Q: The target is a DUF3024 domain-containing protein from Brevibacterium: MAIPERDIRRIEEWCLEHSPEELRQRTYVTCTVSRLLVTISLWNLCPGRSGEDHDWIEETFARLRYTASRGEWSIYRMNRNLRWRYYDLFMPSPDINAALRCIDRDETFAFWG

The starting antibody Fv, numbered sequentially along each heavy (HC) and light (LC) chain, is: VH: EVQLVQSGAEVKKPGASVKVSCKASGYNPRFHTAYWVRQAPGQGLEWIGEIYVYYGVTNFNEKFKSRATLTVDTSTSTAYLELSSLRSEDTAVYYCARRPTETYWGQGTLVTVSS VL: DIQMTQSPSSLSASVGDRVTITCKASQNIDSRLAWFQQKPGKAPKGLIYSADILQSGVPSRFSGSGSGTDFTLTISSLQPEDFATYYCQQYRSKPYTFGQGTKVEIK

Predicted starting complex, target first:
Amino acid sequence: MAIPERDIRRIEEWCLEHSPEELRQRTYVTCTVSRLLVTISLWNLCPGRSGEDHDWIEETFARLRYTASRGEWSIYRMNRNLRWRYYDLFMPSPDINAALRCIDRDETFAFWG
Amino acid sequence: EVQLVQSGAEVKKPGASVKVSCKASGYNPRFHTAYWVRQAPGQGLEWIGEIYVYYGVTNFNEKFKSRATLTVDTSTSTAYLELSSLRSEDTAVYYCARRPTETYWGQGTLVTVSS
Amino acid sequence: DIQMTQSPSSLSASVGDRVTITCKASQNIDSRLAWFQQKPGKAPKGLIYSADILQSGVPSRFSGSGSGTDFTLTISSLQPEDFATYYCQQYRSKPYTFGQGTKVEIK
Repeated sequence: MAIPERDIRRIEEWCLEHSPEELRQRTYVTCTVSRLLVTISLWNLCPGRSGEDHDWIEETFARLRYTASRGEWSIYRMNRNLRWRYYDLFMPSPDINAALRCIDRDETFAFWG
Repeated sequence: EVQLVQSGAEVKKPGASVKVSCKASGYNPRFHTAYWVRQAPGQGLEWIGEIYVYYGVTNFNEKFKSRATLTVDTSTSTAYLELSSLRSEDTAVYYCARRPTETYWGQGTLVTVSS
Repeated sequence: DIQMTQSPSSLSASVGDRVTITCKASQNIDSRLAWFQQKPGKAPKGLIYSADILQSGVPSRFSGSGSGTDFTLTISSLQPEDFATYYCQQYRSKPYTFGQGTKVEIK
């Protein structure tokens, strides 16, 4: 069983909305689909420790999981020990837009820092 | 809850400047803007411009670019719109939002320009 | 600039009516279209974004459709609180632009 194609397209649109052209030389967001998981990363252009290098730094901060047997999305966040934890402030939902709004709003500062 | 609170009404003479503030709370501003729109009495909505709160990058409607300045004070989460060389046709309610698609906007700031 | 044209400019309707408002873009805006409701003396309130996605807390009687250049806002059964002016806005290309508005009045 697979993620609904409509949901994949919506996630890709959301990702593009968070990668505005005027910011792409400083930062952007990627969404990587692997089976039933969507991994979301924030990319920032940062000077290297010496100040001579400019490196794109990836910060993988959120994961969407599709549970095909129930047709529902759930959210996971990266904790301080670099482990995925279920985000229990979001009730699993068949509505991908509800999950994306939760990440957008980020009321607890769990995702964007 | 997300809240956007704007500064109070202003009365100005032609040729003066006005600075409207918009204080945000209850959301993470990283990819949000201070998005500015105005509405003249009895008229529709007109986009003025935006500033990305975290990054300081601005975009303007060309109509306002020579007279408008957008700034952000990140320590207070407050955005500012300054409009100079005011004319009577600048009389309007000025609104802020955190993005173009926002459900709830600031309450509006009436700016009246009269001689 | 992308021009947004709403139709009609105003309409009269009764409670319970199905109301349809259209918005046409002068260029392709994909699905980057939002709908707003505004009551006199109040700020605009977002209803729909990405052409067809309801904002949180917006009643299900509101729906949006369309892509490209032709878009529609539908209120399936008009309620007393729905008498207001409605605006569409494109956010595909800057400057972002609004339709001229559609006033929905009680018949």

A: Every structure and binding effect here is a model's prediction, with nothing measured.

Q: Suppose HC N59H were present. Would the antibody bind more poorly?

A: Yes, far more poorly, by prediction. HC N59 hydrogen-bonds to target E22, and the bulkier histidine may not reproduce that geometry. The variant has no reliable pose to confirm this.

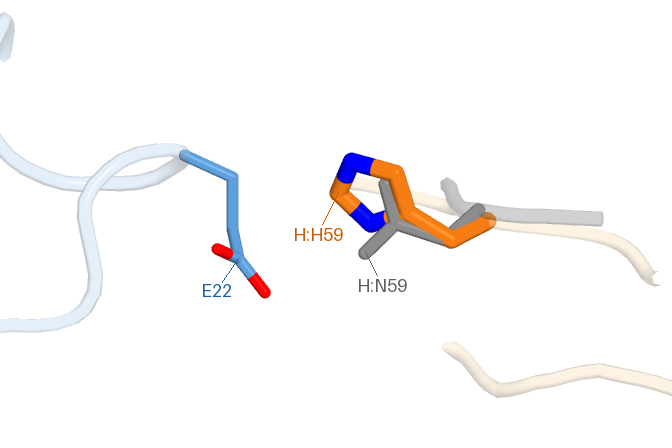
HC N59H beside target E22, with the old side chain gray, the new orange and the target blue. In every panel, a dashed line is a polar contact in that particular model; the description keeps to bonds found in a majority of the models.

Q: HC F31L with HC Y52R: good or bad for binding?

A: Bad; predicted binding drops sharply. HC F31 nestles among target H18, L23, T27, V29, L42 and W112, while HC Y52 lies against target P20, E22 and L23. Losing both rings probably sacrifices packing, though the new pose is uncertain.

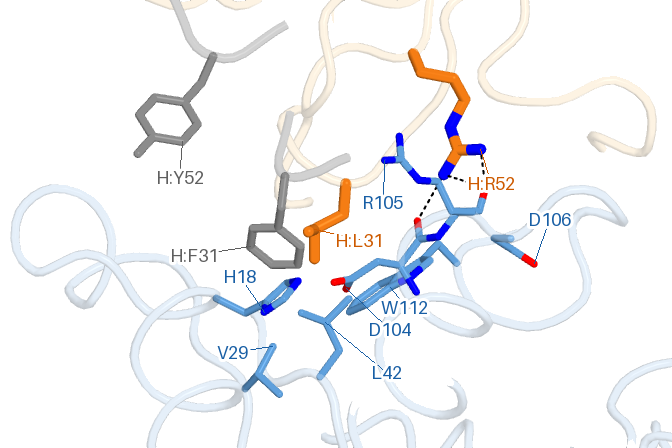
HC F31L and Y52R, with target H18, V29, L42 and W112.

Q: Could HC R30G with LC L54Q loosen the grip?

A: Yes, the modelled grip loosens greatly, leaving no dependable pose. HC R30 rests on target W112 and hydrogen-bonds to its backbone, whereas LC L54 only grazes target R101. Removing the arginine is the likelier cause.

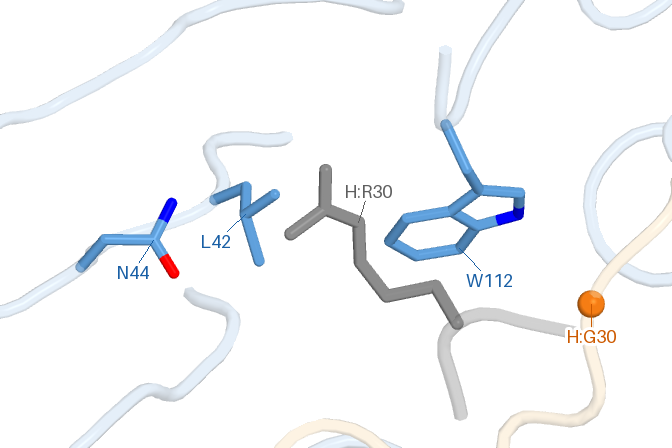
HC R30G overlaid on the reference pose, with target L42, N44 and W112.

Q: Does HC R30E with LC I53L cost any binding?

A: Yes, a large loss is predicted. Glutamate reverses the charge beside target W112, and leucine reshapes a side chain touching target R10 and N97. Without a trustworthy pose, either could be responsible.

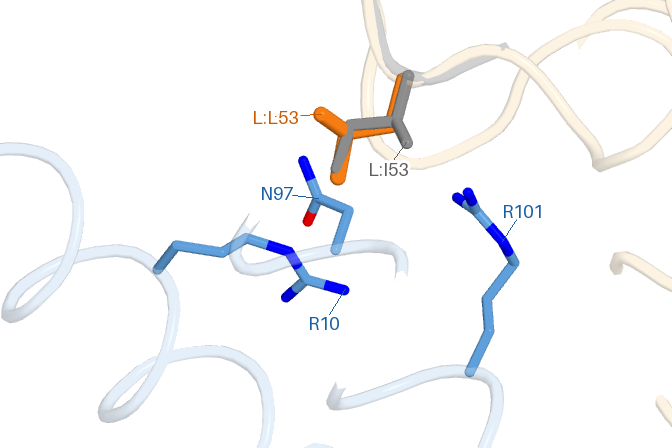
LC I53L overlaid on the reference pose, with target R10, N97 and R101.

Q: Would HC Y52F with LC L54P make a poorer binder?

A: Yes, a poorer one is expected, with an unresolved pose. Phenylalanine lacks the hydroxyl for bonding to target E22, and proline may distort the LC loop.

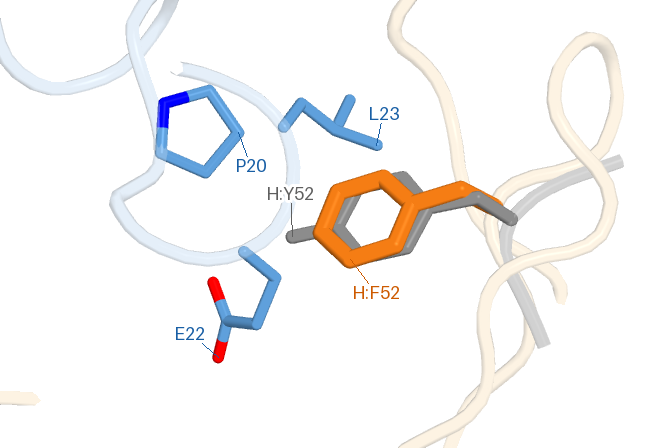
HC Y52F with target P20, E22 and L23.

Q: Is HC Y55H a good or bad idea?

A: Bad; computed binding falls. HC Y55 leans on target L23 and T27, and its backbone bonds to target R26. A smaller, more polar ring may cover this patch less well, but no convincing pose emerges.

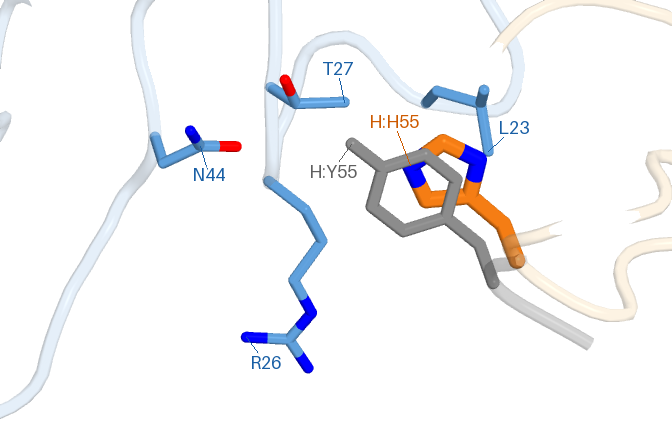
HC Y55H with target L23, R26 and T27.

Q: Could HC P100V with LC I53V cost some grip?

A: No, the predicted grip tightens greatly, and this variant replaces the start as the reference. Where proline makes no lasting contact, HC V100 meets target H18 and D104. Nearby, HC T101 gains a hydrogen bond to target D104, and HC E102 a salt bridge to target R105. LC V53 keeps target N97 but loses R10. Removing proline plausibly lets the HC loop settle, though neither substitution is tested alone.

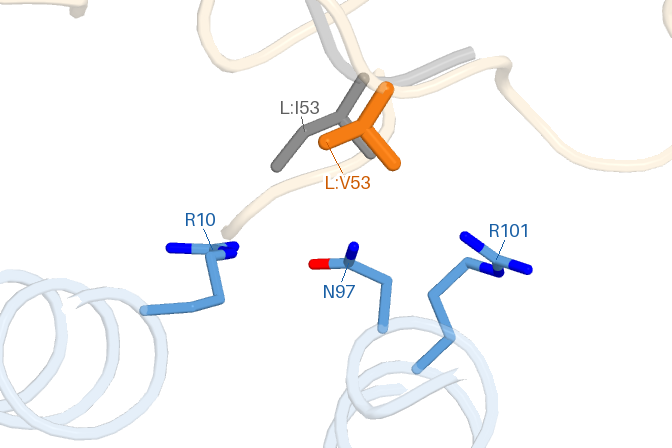
LC I53V with target R10, N97 and R101.

Q: Do HC Y52G and Y55L cost us anything?

A: Yes, much of the predicted binding. Glycine gives up the packing and hydrogen bond at target E22, while leucine still touches target L23 but loses T27. Both tyrosines offer a broad ring with a polar tip, which this patch seems to suit.

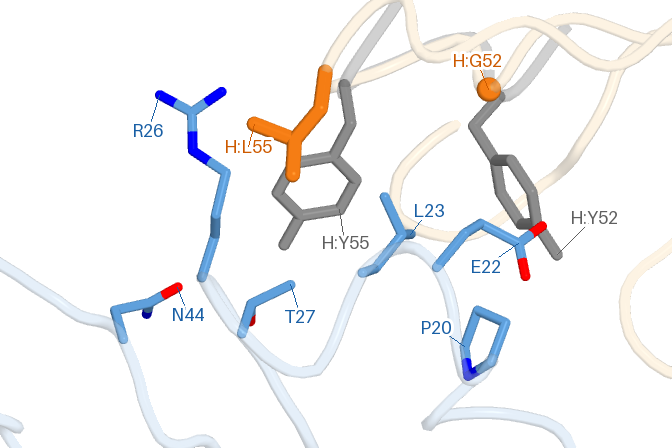
HC Y52G and Y55L with target P20, E22, L23 and T27.

Q: Suppose HC Y27D and F31Y were present. Would binding suffer?

A: No, it is predicted to stay about level, and the reference stands. HC residue 27 skims target F109 either way. HC Y31 gains a hydrogen bond to target T27 but loses L23 and V29, perhaps an even trade.

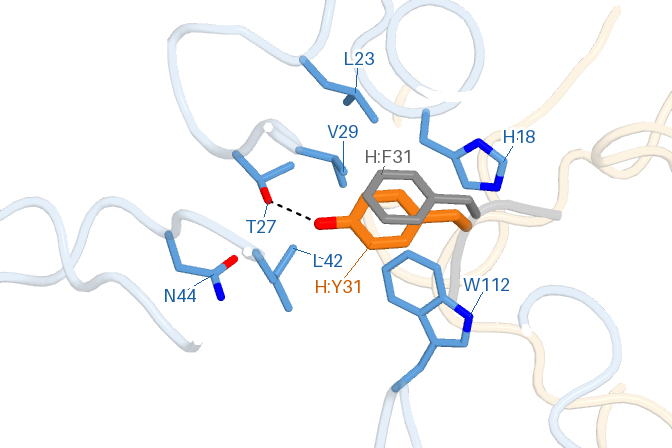
HC F31Y with target L23, T27, V29 and W112.

Q: LC S56Y: good idea or bad?

A: Neither; modelled binding holds steady, and serine stays. Tyrosine lies against target R101 and R105, possibly offsetting two lost hydrogen bonds, from LC S56 to target R105 and LC Y49 to target R101.

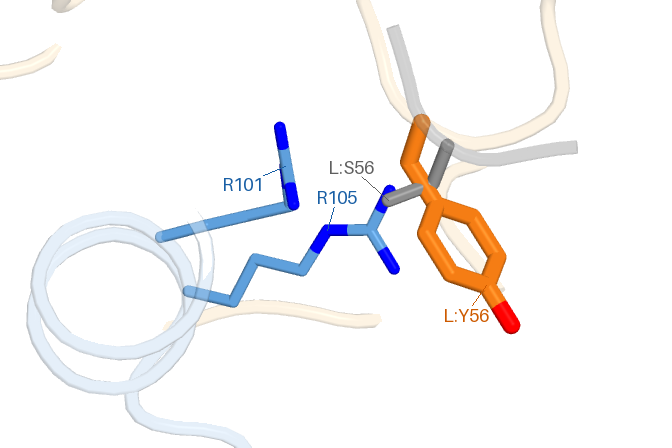
LC S56Y with target R101 and R105.

Q: Could HC P29S weaken the hold?

A: No, the computed hold strengthens, making this the reference. Proline has no stable contact, whereas serine fits against target D104 and W112 and bonds backbone to backbone with D104. The amide hydrogen that proline lacks may allow this. HC N28 also gains bonds to the backbone of target R105 and D106.

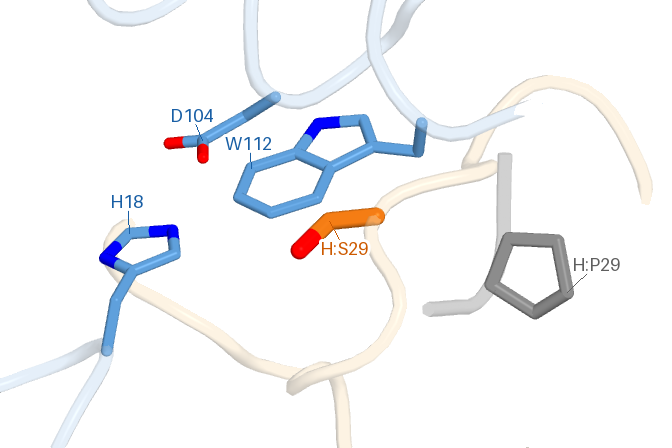
HC P29S, the old binder overlaid on the new pose, with target H18, D104 and W112.

Q: Is there a cost to HC N28M with HC F31I?

A: Yes, predicted binding declines. Methionine loses asparagine's hydrogen bonds to target R105 and D106. Isoleucine reaches only target H18 and L23, apparently underfilling the phenylalanine's pocket.

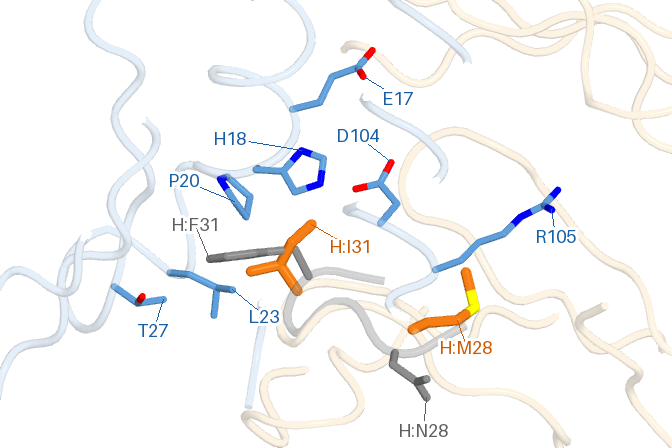
HC N28M and F31I with target H18, L23, D104 and R105.

Q: With HC S29N and F31M, would the binder be poorer?

A: No, about as good in the model, so the reference remains. HC N29 hydrogen-bonds to target D104, while HC M31 retains target H18, T27 and W112. The asparagine may compensate for reduced packing and for bonds lost at HC N28.

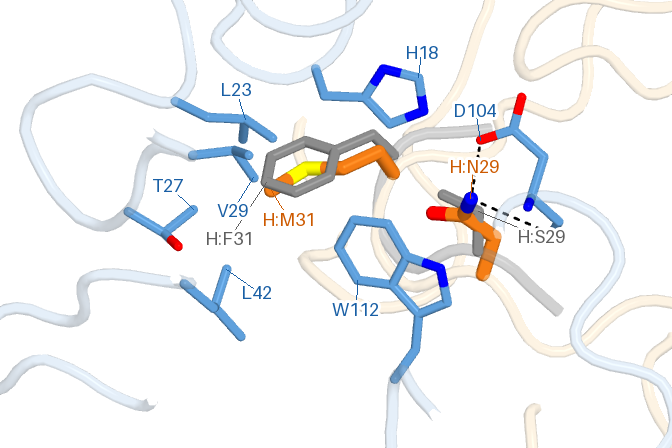
HC S29N and F31M with target H18, T27, D104 and W112.

Q: HC R99K with LC V53I: good or bad?

A: Good; predicted affinity rises, and both enter the reference. Neither residue at HC 99 steadily touches the target, and the restored LC I53 meets target R10 and N97, as valine now does. The backbone of LC L54 gains a bond to target R101, but LC D52 loses a salt bridge to target R10. These contacts leave the gain unexplained.

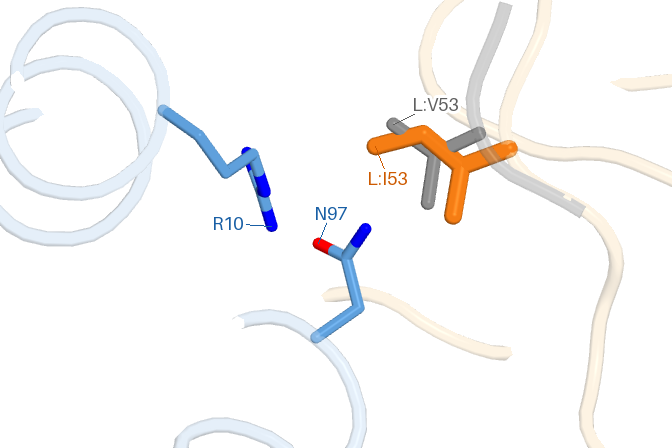
LC V53I with target R10 and N97.

Q: Could HC N28V with HC F31Y cost some grip?

A: Yes, the predicted grip slackens greatly. Valine loses the hydrogen bonds to the backbone of target D104, R105 and D106, and HC S29 loses its own. Tyrosine keeps the pocket contacts and is tolerated in an earlier pairing, so suspicion falls on valine.

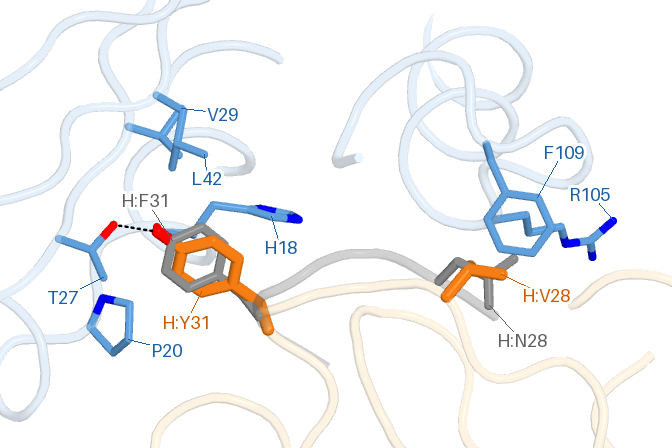
HC N28V and F31Y with target H18, T27, R105 and F109.

Q: Does HC N59H with HC Y104L sacrifice binding?

A: Yes, computed binding weakens. Histidine merely brushes target E22, and leucine cannot replace tyrosine's hydrogen bond to target R105. Both lost bonds may matter.

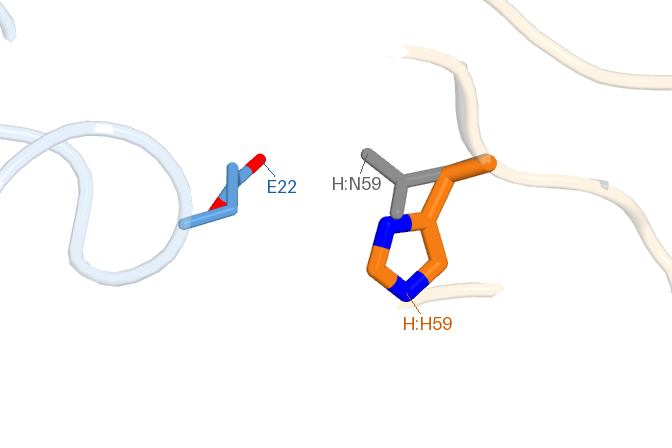
HC N59H with target E22.

Q: Suppose HC N28R and V100I were present. Would that be a poorer binder?

A: Yes, by prediction. Arginine keeps only the backbone pairing with target R105 from asparagine's hydrogen bonds. Isoleucine loses target H18, and HC T101 its bond to target D104. Larger side chains may fit these sites badly.

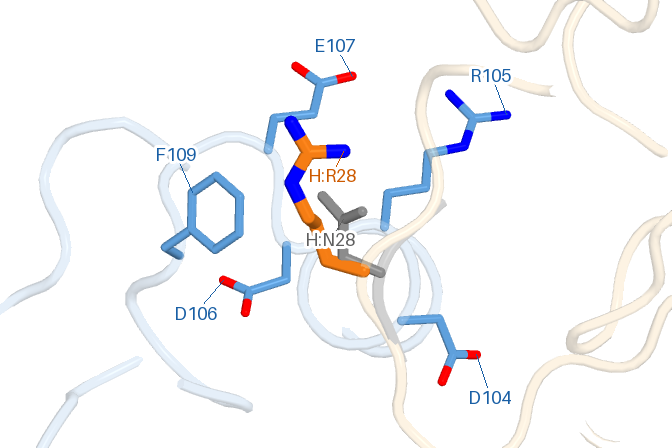
HC N28R with target D104, R105, D106 and F109.

Q: HC S29T with LC S56K: good or bad for binding?

A: Bad; predicted binding falls steeply and the pose shifts. Threonine loses target D104 and W112, and lysine loses target R101. Threonine's branch may crowd the loop, or the target's arginines may repel lysine.

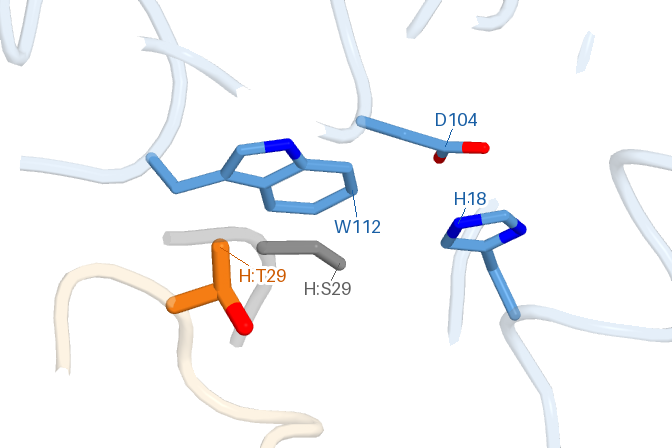
HC S29T with target H18, D104 and W112.

Q: Which design is best overall?

A: The one carrying HC P29S, R99K and P100V, with LC I53 restored, is predicted to bind far better than the start: VH: EVQLVQSGAEVKKPGASVKVSCKASGYNSRFHTAYWVRQAPGQGLEWIGEIYVYYGVTNFNEKFKSRATLTVDTSTSTAYLELSSLRSEDTAVYYCARKVTETYWGQGTLVTVSS VL: DIQMTQSPSSLSASVGDRVTITCKASQNIDSRLAWFQQKPGKAPKGLIYSADILQSGVPSRFSGSGSGTDFTLTISSLQPEDFATYYCQQYRSKPYTFGQGTKVEIK

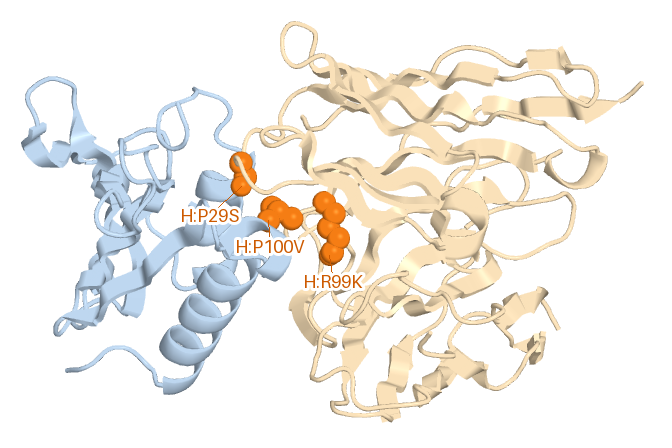
The final complex, target pale blue and binder pale orange, with changed side chains as orange spheres.

Q: What does this target want from a binder?

A: The predictions favor hydrogen bonds along the backbone of target D104 to D106, from asparagine at HC 28 and a small polar residue such as serine at HC 29. They favor an aromatic ring at HC 31 in the largely hydrophobic pocket by target W112, although methionine is tolerated in one pairing. Around target E22 and L23, they prefer tyrosines at HC 52 and 55 and asparagine at HC 59.

The best model also places HC R30 on target W112, compact HC V100 against target H18, and acidic HC E102 by target R101 and R105, with HC Y104 bonding to the latter.

The predictions argue against proline at HC 29 and probably HC 100, replacing HC N28, and stripping the contacting tyrosines of rings or hydroxyls. Most substitutions come in pairs, so the evidence is firmest for HC 29, 55 and 59, each changed alone.